Side-chain replacements in an antibody Fv against ribosomal protein L7ae

The starting design was an antibody Fv modelled against the 50S ribosomal protein L7ae from Ruminococcus. Every structure and binding outcome below came from prediction, and none was measured.

Target sequence: MNCQQKIINLMTICRKAGKLIIGFDAAKNAVSDGSACCILISEDISDNTLKKIMNISGSIPVIKTGMKCSEAELYFNRKAAVAAVCDKGFARRFGELASQIKG

Starting design: VH: QVQLVQSGAEVKETGESLNISCKVSGNNLLFAVISWVRQMPGNGLEWMGRISFFNSKINYRPSFQGHVTISADKSTSTAYLQWRSLKASDTAMYYCARQNFYGSIGSISFYGLRIWGQGTMVTVSS VL: EIVMTQSPLTLPVTPGAPASISCRSSQSLKDSLGLDLLDWYLQKPGQSPQLLIYLASLRASGVPDRFSGSGSGTDFTLKISRVEAEDVGVYYCMQSLSGSDFGQGTRLEIK

A model of the two together, with the target as the first chain:
Amino acid sequence: MNCQQKIINLMTICRKAGKLIIGFDAAKNAVSDGSACCILISEDISDNTLKKIMNISGSIPVIKTGMKCSEAELYFNRKAAVAAVCDKGFARRFGELASQIKG
Amino acid sequence: QVQLVQSGAEVKETGESLNISCKVSGNNLLFAVISWVRQMPGNGLEWMGRISFFNSKINYRPSFQGHVTISADKSTSTAYLQWRSLKASDTAMYYCARQNFYGSIGSISFYGLRIWGQGTMVTVSS
Amino acid sequence: EIVMTQSPLTLPVTPGAPASISCRSSQSLKDSLGLDLLDWYLQKPGQSPQLLIYLASLRASGVPDRFSGSGSGTDFTLKISRVEAEDVGVYYCMQSLSGSDFGQGTRLEIK
Repeated sequence: MNCQQKIINLMTICRKAGKLIIGFDAAKNAVSDGSACCILISEDISDNTLKKIMNISGSIPVIKTGMKCSEAELYFNRKAAVAAVCDKGFARRFGELASQIKG
Repeated sequence: QVQLVQSGAEVKETGESLNISCKVSGNNLLFAVISWVRQMPGNGLEWMGRISFFNSKINYRPSFQGHVTISADKSTSTAYLQWRSLKASDTAMYYCARQNFYGSIGSISFYGLRIWGQGTMVTVSS
Repeated sequence: EIVMTQSPLTLPVTPGAPASISCRSSQSLKDSLGLDLLDWYLQKPGQSPQLLIYLASLRASGVPDRFSGSGSGTDFTLKISRVEAEDVGVYYCMQSLSGSDFGQGTRLEIK
């Protein structure tokens, strides 16, 4: 299973656990209240939205999932350019997958 | 909030060892990335290297590799800068700073030394 | 290493006047995602450096909107629309594409 498929699978599990908060405004709120551990962004995020995310992310990392926004609809029943991961365990796993550069 | 608190000023002699520390506090310590920055007296800023708490990976500026050691202790949320044998040219102010990163499959980029420690003055006499 | 060149190195400014500081890099600072990995810092007298601008154009939290960053690739500019006395200090650009490298610094002075 390639890294993109592992990230998609992890997002599905994370959402079922109630720890994946989908949407820009919801993610922004999760950063503000300290519950967000990392931010996930879609592969096809616009430059403007990317800059907005980078402006609000504070000290938490931003991770591209490799999933297009429309692909998120297939897994989550909604388009998702932005999501917050609100659990340290899941965030650690996303960071490990992202750190597998060149893969 | 997030703070970086460095150990106190040091007065040392050439050839002595030294370990200075940078304690990281606040939330989201899992992904902390700490860079060390040197400022020699009367001079500008010079990046020395960084360590990621997440995976303990260390990146050195080549001119400092072999002369200093960067490390971290995750259990105390503390980064270290260490010398085995100080030189007079090591006299400087040393800052730690927390750096952001973003990633994708196959790519990680660092940006923004967002939070800085108060600095540790190291004076090395011969 | 990427050579970072600032100009001017000393910038005397009348209070209330605009100021502009240039930073040029020896190679493009764009990463594989198209972001410019260029920051601006201010070190006020006797203080630690503080982040002003990151990713070429984004203002750090608490930084007044009279500070702005622009540019892309190899040419970047920090602007202060109306210089105040508290803005005195040394300004540094820094790249983070390959390790990190600071520019030489620009000392802003009130004249």

Numbering is sequential along each chain, and antibody residues are marked heavy or light. CDR-H3 lay along a target strand, where heavy G103 made backbone-to-backbone hydrogen bonds with target V62 and K64. Heavy N100 and R114 both hydrogen-bonded to the backbone of target G58, in the preceding loop. Heavy F31 sat between target P61 and the helix carrying A91 and G95. On another helix, target M54 was surrounded by heavy Y102 and Y111 and light Y54, L55 and L58. This design was the first baseline.

Step 1 was heavy N100Q. With it, the binder was predicted to grip the target far worse. Glutamine kept the hydrogen bond to target G58, but heavy N28 lost target C37 and I60, and heavy F54 lost target G95, while heavy I105 gained target T65. Keeping the same bond with a side chain one methylene longer may have displaced the neighbouring loops. The replacement was dropped.

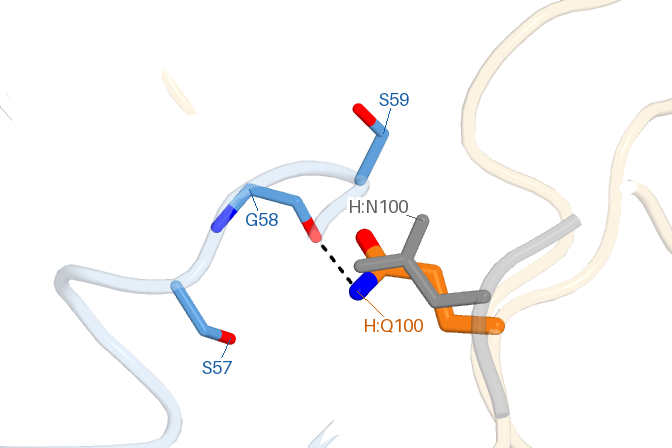
Heavy N100Q beside target S57, G58 and S59, with the old side chain in gray, the new one in orange and target residues in blue. These views use one predicted model apiece and draw its polar contacts as dashes; the text counts only contacts that most of the models share.

Step 2 combined heavy F54L and R114Y, which appeared to compromise predicted binding severely. In CDR-H2, leucine kept target G95 and E96 but no longer reached R92. Tyrosine rested against target S59 and gave up the arginine's hydrogen bond to G58. Heavy N28 again lost both its contacts. The missing hydrogen bonds were a plausible cost, though neither replacement could be blamed alone. Neither was kept.

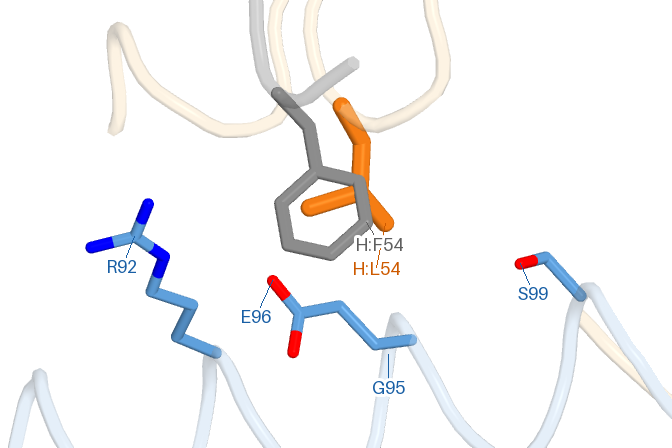
Heavy F54L with target R92, G95, E96 and S99.

Step 3 paired heavy R98H with light L35I. Next to the baseline, this variant was expected to bind worse. Histidine settled against target S59, which the arginine had only grazed, and isoleucine preserved the CDR-L1 contact with target L50. Light Y54 gained a hydrogen bond to target N55, while light L58 left target M54. These mixed changes did not clearly explain the decline, and the baseline stood.

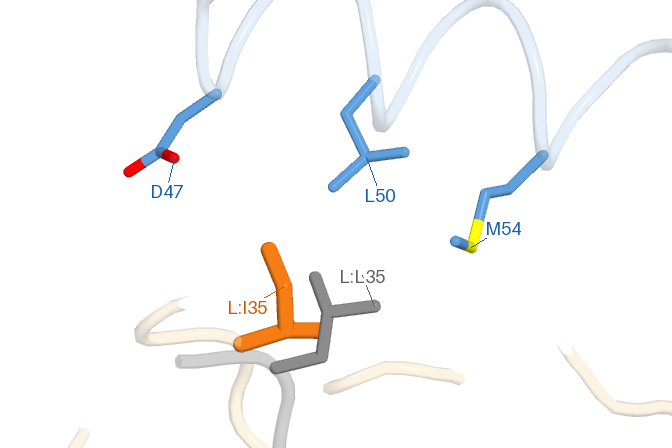
Light L35I with target D47, L50 and M54.

Step 4 introduced heavy F31I and light Y54L, which made for a far worse binder in the prediction. Isoleucine held target P61 and A91 and exchanged G95 for C37 and R92. Leucine, in the light framework, had no hydroxyl to bond to the backbone of target M54 and made no lasting contact. New hydrogen bonds from heavy F101 to target V62 and from heavy R114 to target M54 apparently did not compensate. Either aromatic residue may have mattered, and both were restored.

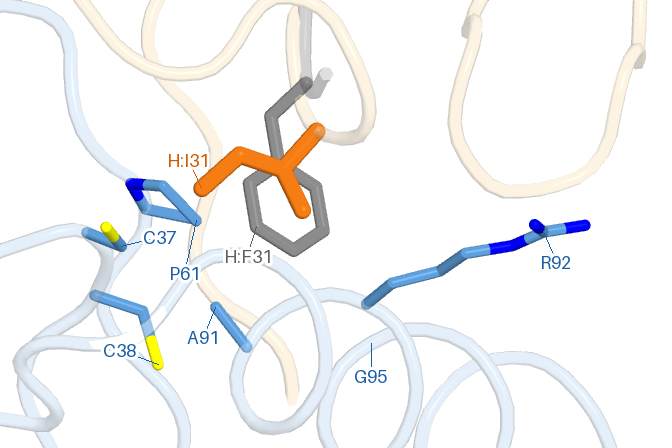
Heavy F31I among target C37, P61, A91, R92 and G95.

Step 5 brought in heavy L30F and I105L. With these, the binder was modelled to grip the target better. In CDR-H1, phenylalanine kept target R92 but not A91. In CDR-H3, leucine met target I101, whereas isoleucine had touched C3, Q4 and I7 on the N-terminal helix. Heavy N28 lost target I60, and heavy F54 lost target G95. The contacts offered no obvious reason for the gain, and the credit could not be divided. Both replacements entered the baseline.

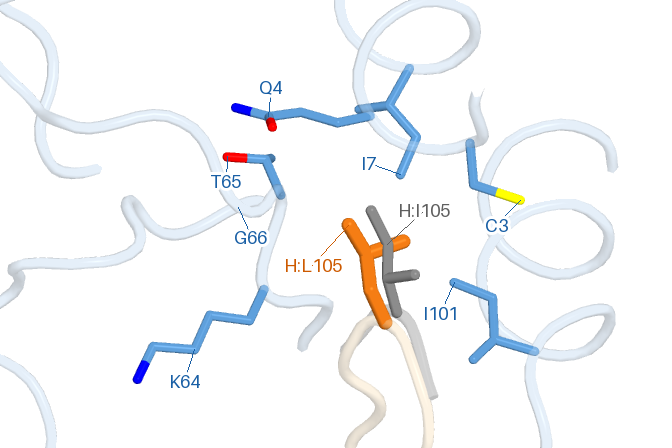
Heavy I105L with target C3, Q4, I7, K64 and I101.

Step 6 tested heavy G103R and L105N, which appeared to weaken computed binding. Arginine retained the backbone pairing with target V62 and K64, touched A98 and S99, and hydrogen-bonded to the A98 backbone. Asparagine only brushed target I101 and its surroundings. Losing the leucine's nonpolar contact, or confining a charge at the interface, could have outweighed the additions. The pair was discarded.

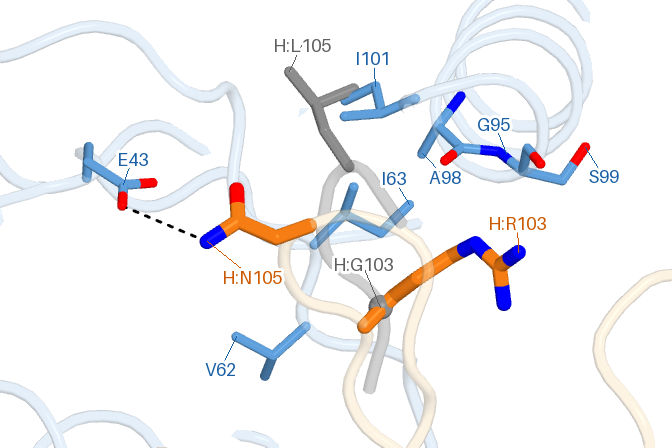
Heavy G103R and L105N with target V62, I63, A98, S99 and I101.

Step 7 was heavy R114N. Compared with the baseline, the variant was predicted to bind worse. Arginine had lain against target G58, and asparagine found no consistent partner, probably because it was too short to reach that loop. Arginine stayed.

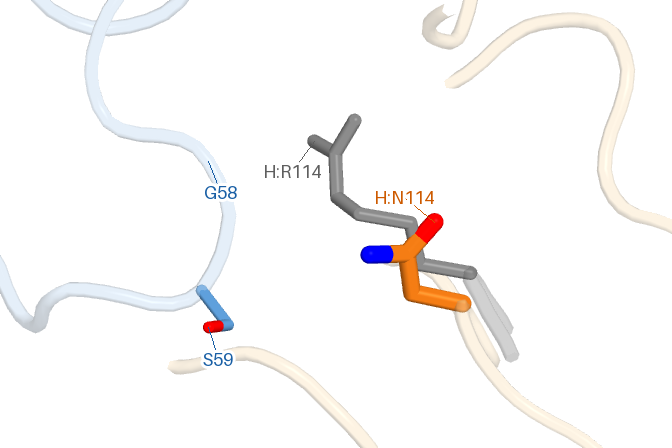
Heavy R114N near target G58 and S59.

Step 8 joined heavy F31Y to light L55R, making for a far worse predicted binder. The original residues had supplied nonpolar contacts, phenylalanine to target P61, A91 and G95 and leucine to target M54. The variant could not be placed reliably on the target, so its contacts were unknown. A hydroxyl and a charge may have suited those patches poorly. Neither was carried forward.

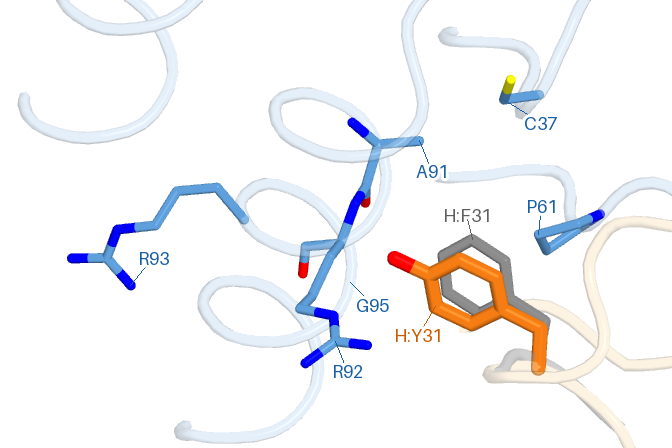
Heavy F31Y, laid onto the baseline's pose, with target C37, P61, A91, R92 and G95.

Step 9 used heavy Y102I and light L33Y. With both, the binder was expected to grip about the same. Isoleucine still touched target M54 and V62, and the new tyrosine still touched target K64. Heavy F101 gained backbone pairing with target V62, and light L58 reached target K51. The two positions seemed to tolerate other bulky side chains, although opposing effects could have cancelled. The baseline was unchanged.

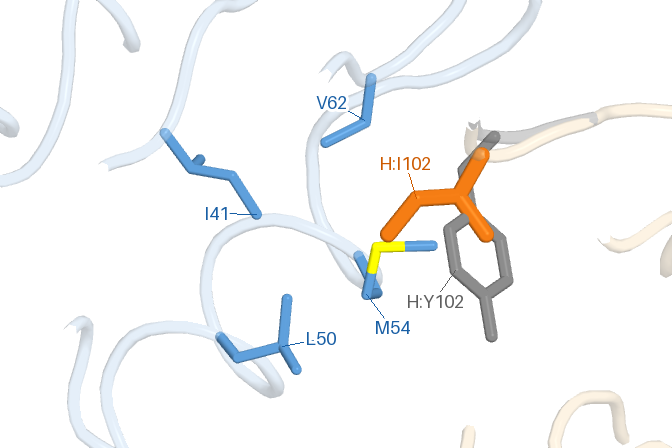
Heavy Y102I with target I41, L50, M54 and V62.

Step 10 combined heavy G103Q and light L58H, which appeared neutral for predicted binding. Glutamine kept the strand pairing and added contacts with target I63 and A98. Histidine held target M54 and N55 and added K51. The cost of removing water from polar groups may have offset the extra contact. Neither replacement was adopted.

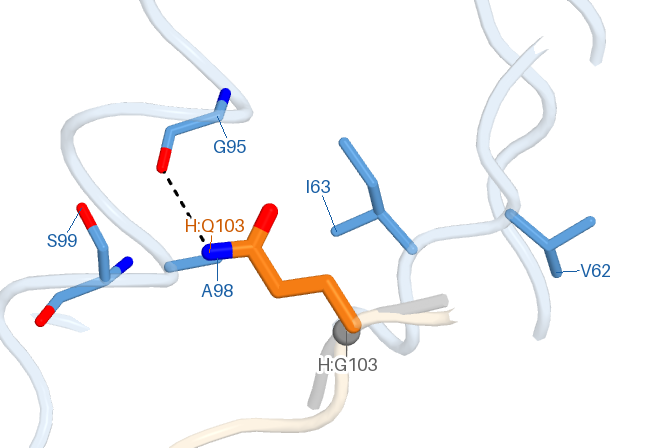
Heavy G103Q with target V62, I63, G95, A98 and S99.

Step 11 was heavy G103I alone. Next to the baseline, this variant was computed to bind better. The backbone bonds to target V62 and K64 survived, and the new side chain touched I63 on the strand and G95, A98 and S99 on the adjacent helix. Isoleucine probably filled space that glycine had left empty, without burying a polar group as glutamine or arginine would. It joined the baseline.

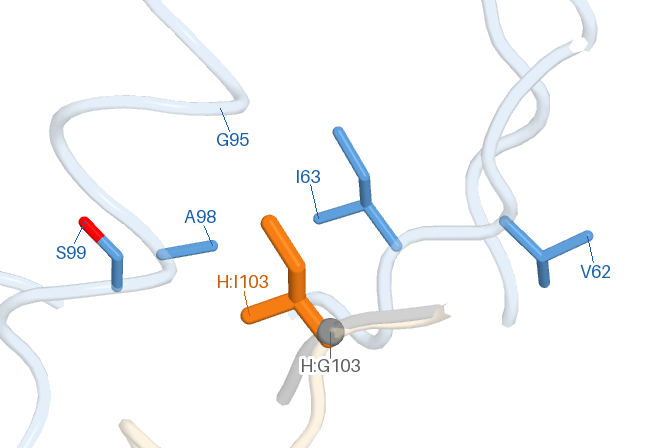
Heavy G103I with target V62, I63, G95, A98 and S99.

Step 12, light S98N, made for an essentially unchanged binder in the model. Neither serine nor asparagine engaged the target from this CDR-L3 position, which likely explained the indifference. Serine was retained.

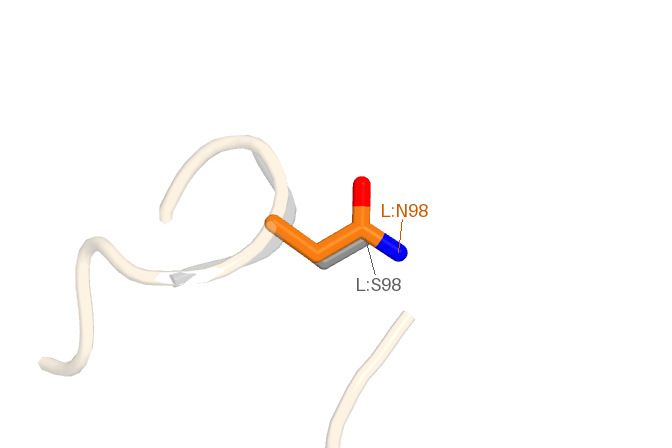
Light S98N, with no target residue close enough to draw.

Step 13 paired heavy F31Y with heavy N100V. With them, the predicted grip was far worse. Tyrosine kept the phenylalanine's contacts and added hydrogen bonds to the backbone of target A91 and G95, while valine could not supply the asparagine's bond to target G58. Heavy I103 lost target G95 and light L58 lost target M54 and N55, though light Y54 bonded to N55. The missing loop anchor or crowding by the new hydroxyl could have been responsible. Both replacements were dropped.

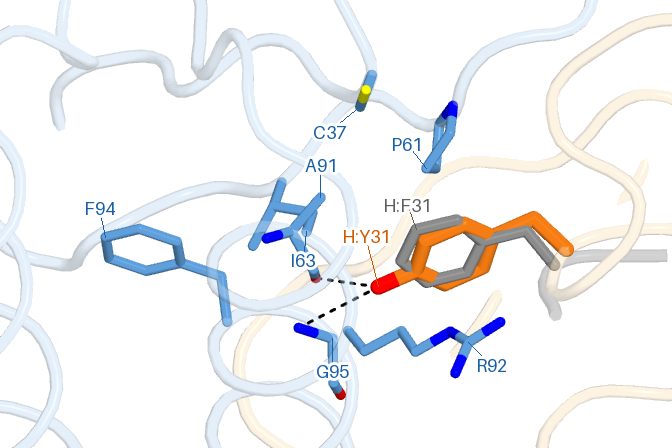
Heavy F31Y among target P61, I63, A91, F94 and G95.

Step 14 tested heavy N28F and Y111M, which appeared to compromise modelled binding. Phenylalanine traded a hydrogen bond to the backbone of target C37 for contact with C37, K88, A91 and R92. Methionine stayed on target M54. Heavy N27 gained a bond to target K88 and light L58 shifted from target M54 and N55 to K51, while heavy I103 again lost target G95. The larger residue in CDR-H1 may have unsettled the rest of the interface, but it was not tested alone. The baseline stood.

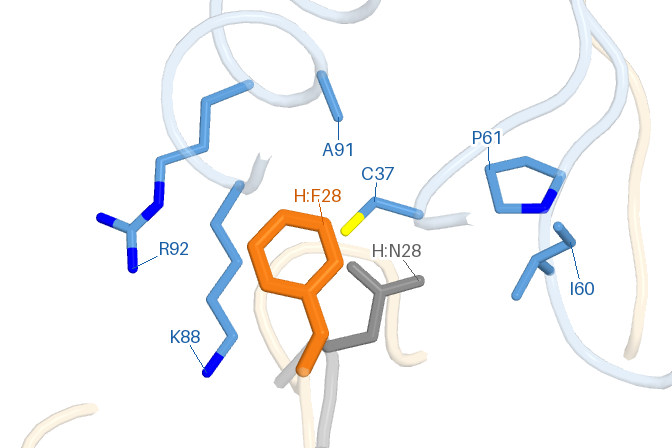
Heavy N28F with target C37, I60, K88, A91 and R92.

Step 15 introduced heavy F54L and S104V. Relative to the baseline, the variant was predicted to bind better. Leucine rested on target G95, which phenylalanine by now only skimmed. Valine kept the serine's contact with target K64, perhaps better matching the lysine's aliphatic stem. Light Y54 gained a bond to the backbone of target N55, and heavy N28 stayed against target C37 without its hydrogen bond. Heavy F54L had also been part of step 2, with another partner and baseline, so its own contribution remained unresolved. Both replacements were kept.

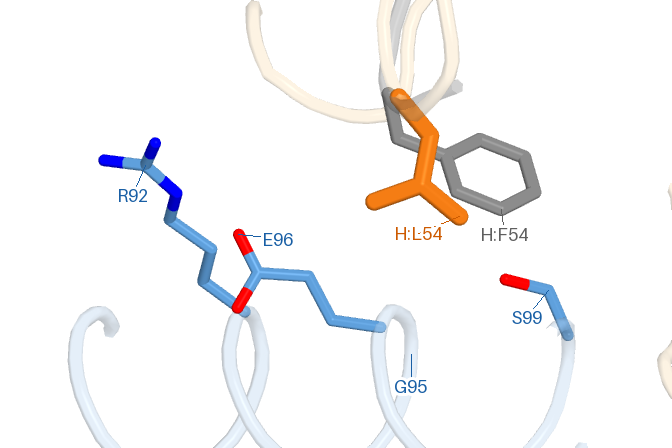
Heavy F54L beside target R92, G95, E96 and S99.

The best design overall came from step 15 and carried heavy L30F, F54L, G103I, S104V and I105L, with the light chain unchanged. Its interface was modelled with confidence, and it was predicted to bind far better than the start.

Final design: VH: QVQLVQSGAEVKETGESLNISCKVSGNNLFFAVISWVRQMPGNGLEWMGRISFLNSKINYRPSFQGHVTISADKSTSTAYLQWRSLKASDTAMYYCARQNFYIVLGSISFYGLRIWGQGTMVTVSS VL: EIVMTQSPLTLPVTPGAPASISCRSSQSLKDSLGLDLLDWYLQKPGQSPQLLIYLASLRASGVPDRFSGSGSGTDFTLKISRVEAEDVGVYYCMQSLSGSDFGQGTRLEIK

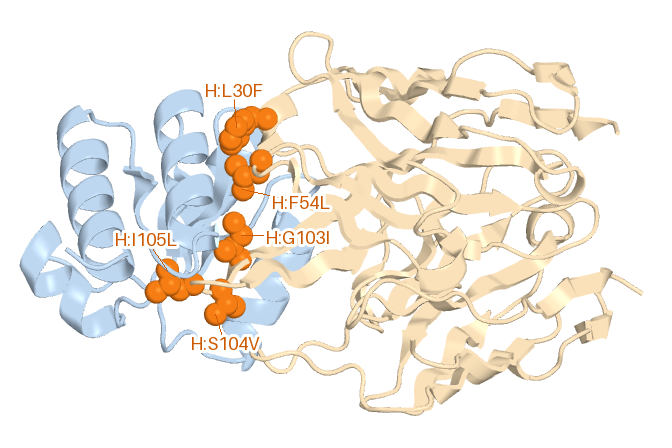
The whole final complex, with the target in pale blue, the binder in pale orange and the side chains that differ from the start as orange spheres.

The predictions favored a CDR-H3 paired through its backbone with target V62 and K64, with a nonpolar side chain at heavy 103 reaching between that strand and the helix around A98. Isoleucine there was the only gain traceable to one replacement. Phenylalanine at heavy 30 with leucine at 105, and leucine at heavy 54 with valine at 104, were favored as pairs. Around this core, the preferred designs kept heavy N100 and R114 as hydrogen-bond donors to target G58, heavy F31 against target P61, A91 and G95, and light Y54 bonded to the backbone of target M54, with bulky, largely nonpolar residues around that methionine.

The predictions argued against lengthening heavy N100 or shortening heavy R114. Less certainly, since the evidence came from pairs, they also disfavored replacing heavy N28, heavy F31 or light Y54, and putting polar or charged residues at heavy 105 or light 55. Extra contacts alone were a poor guide to predicted binding, particularly when established ones were lost in exchange.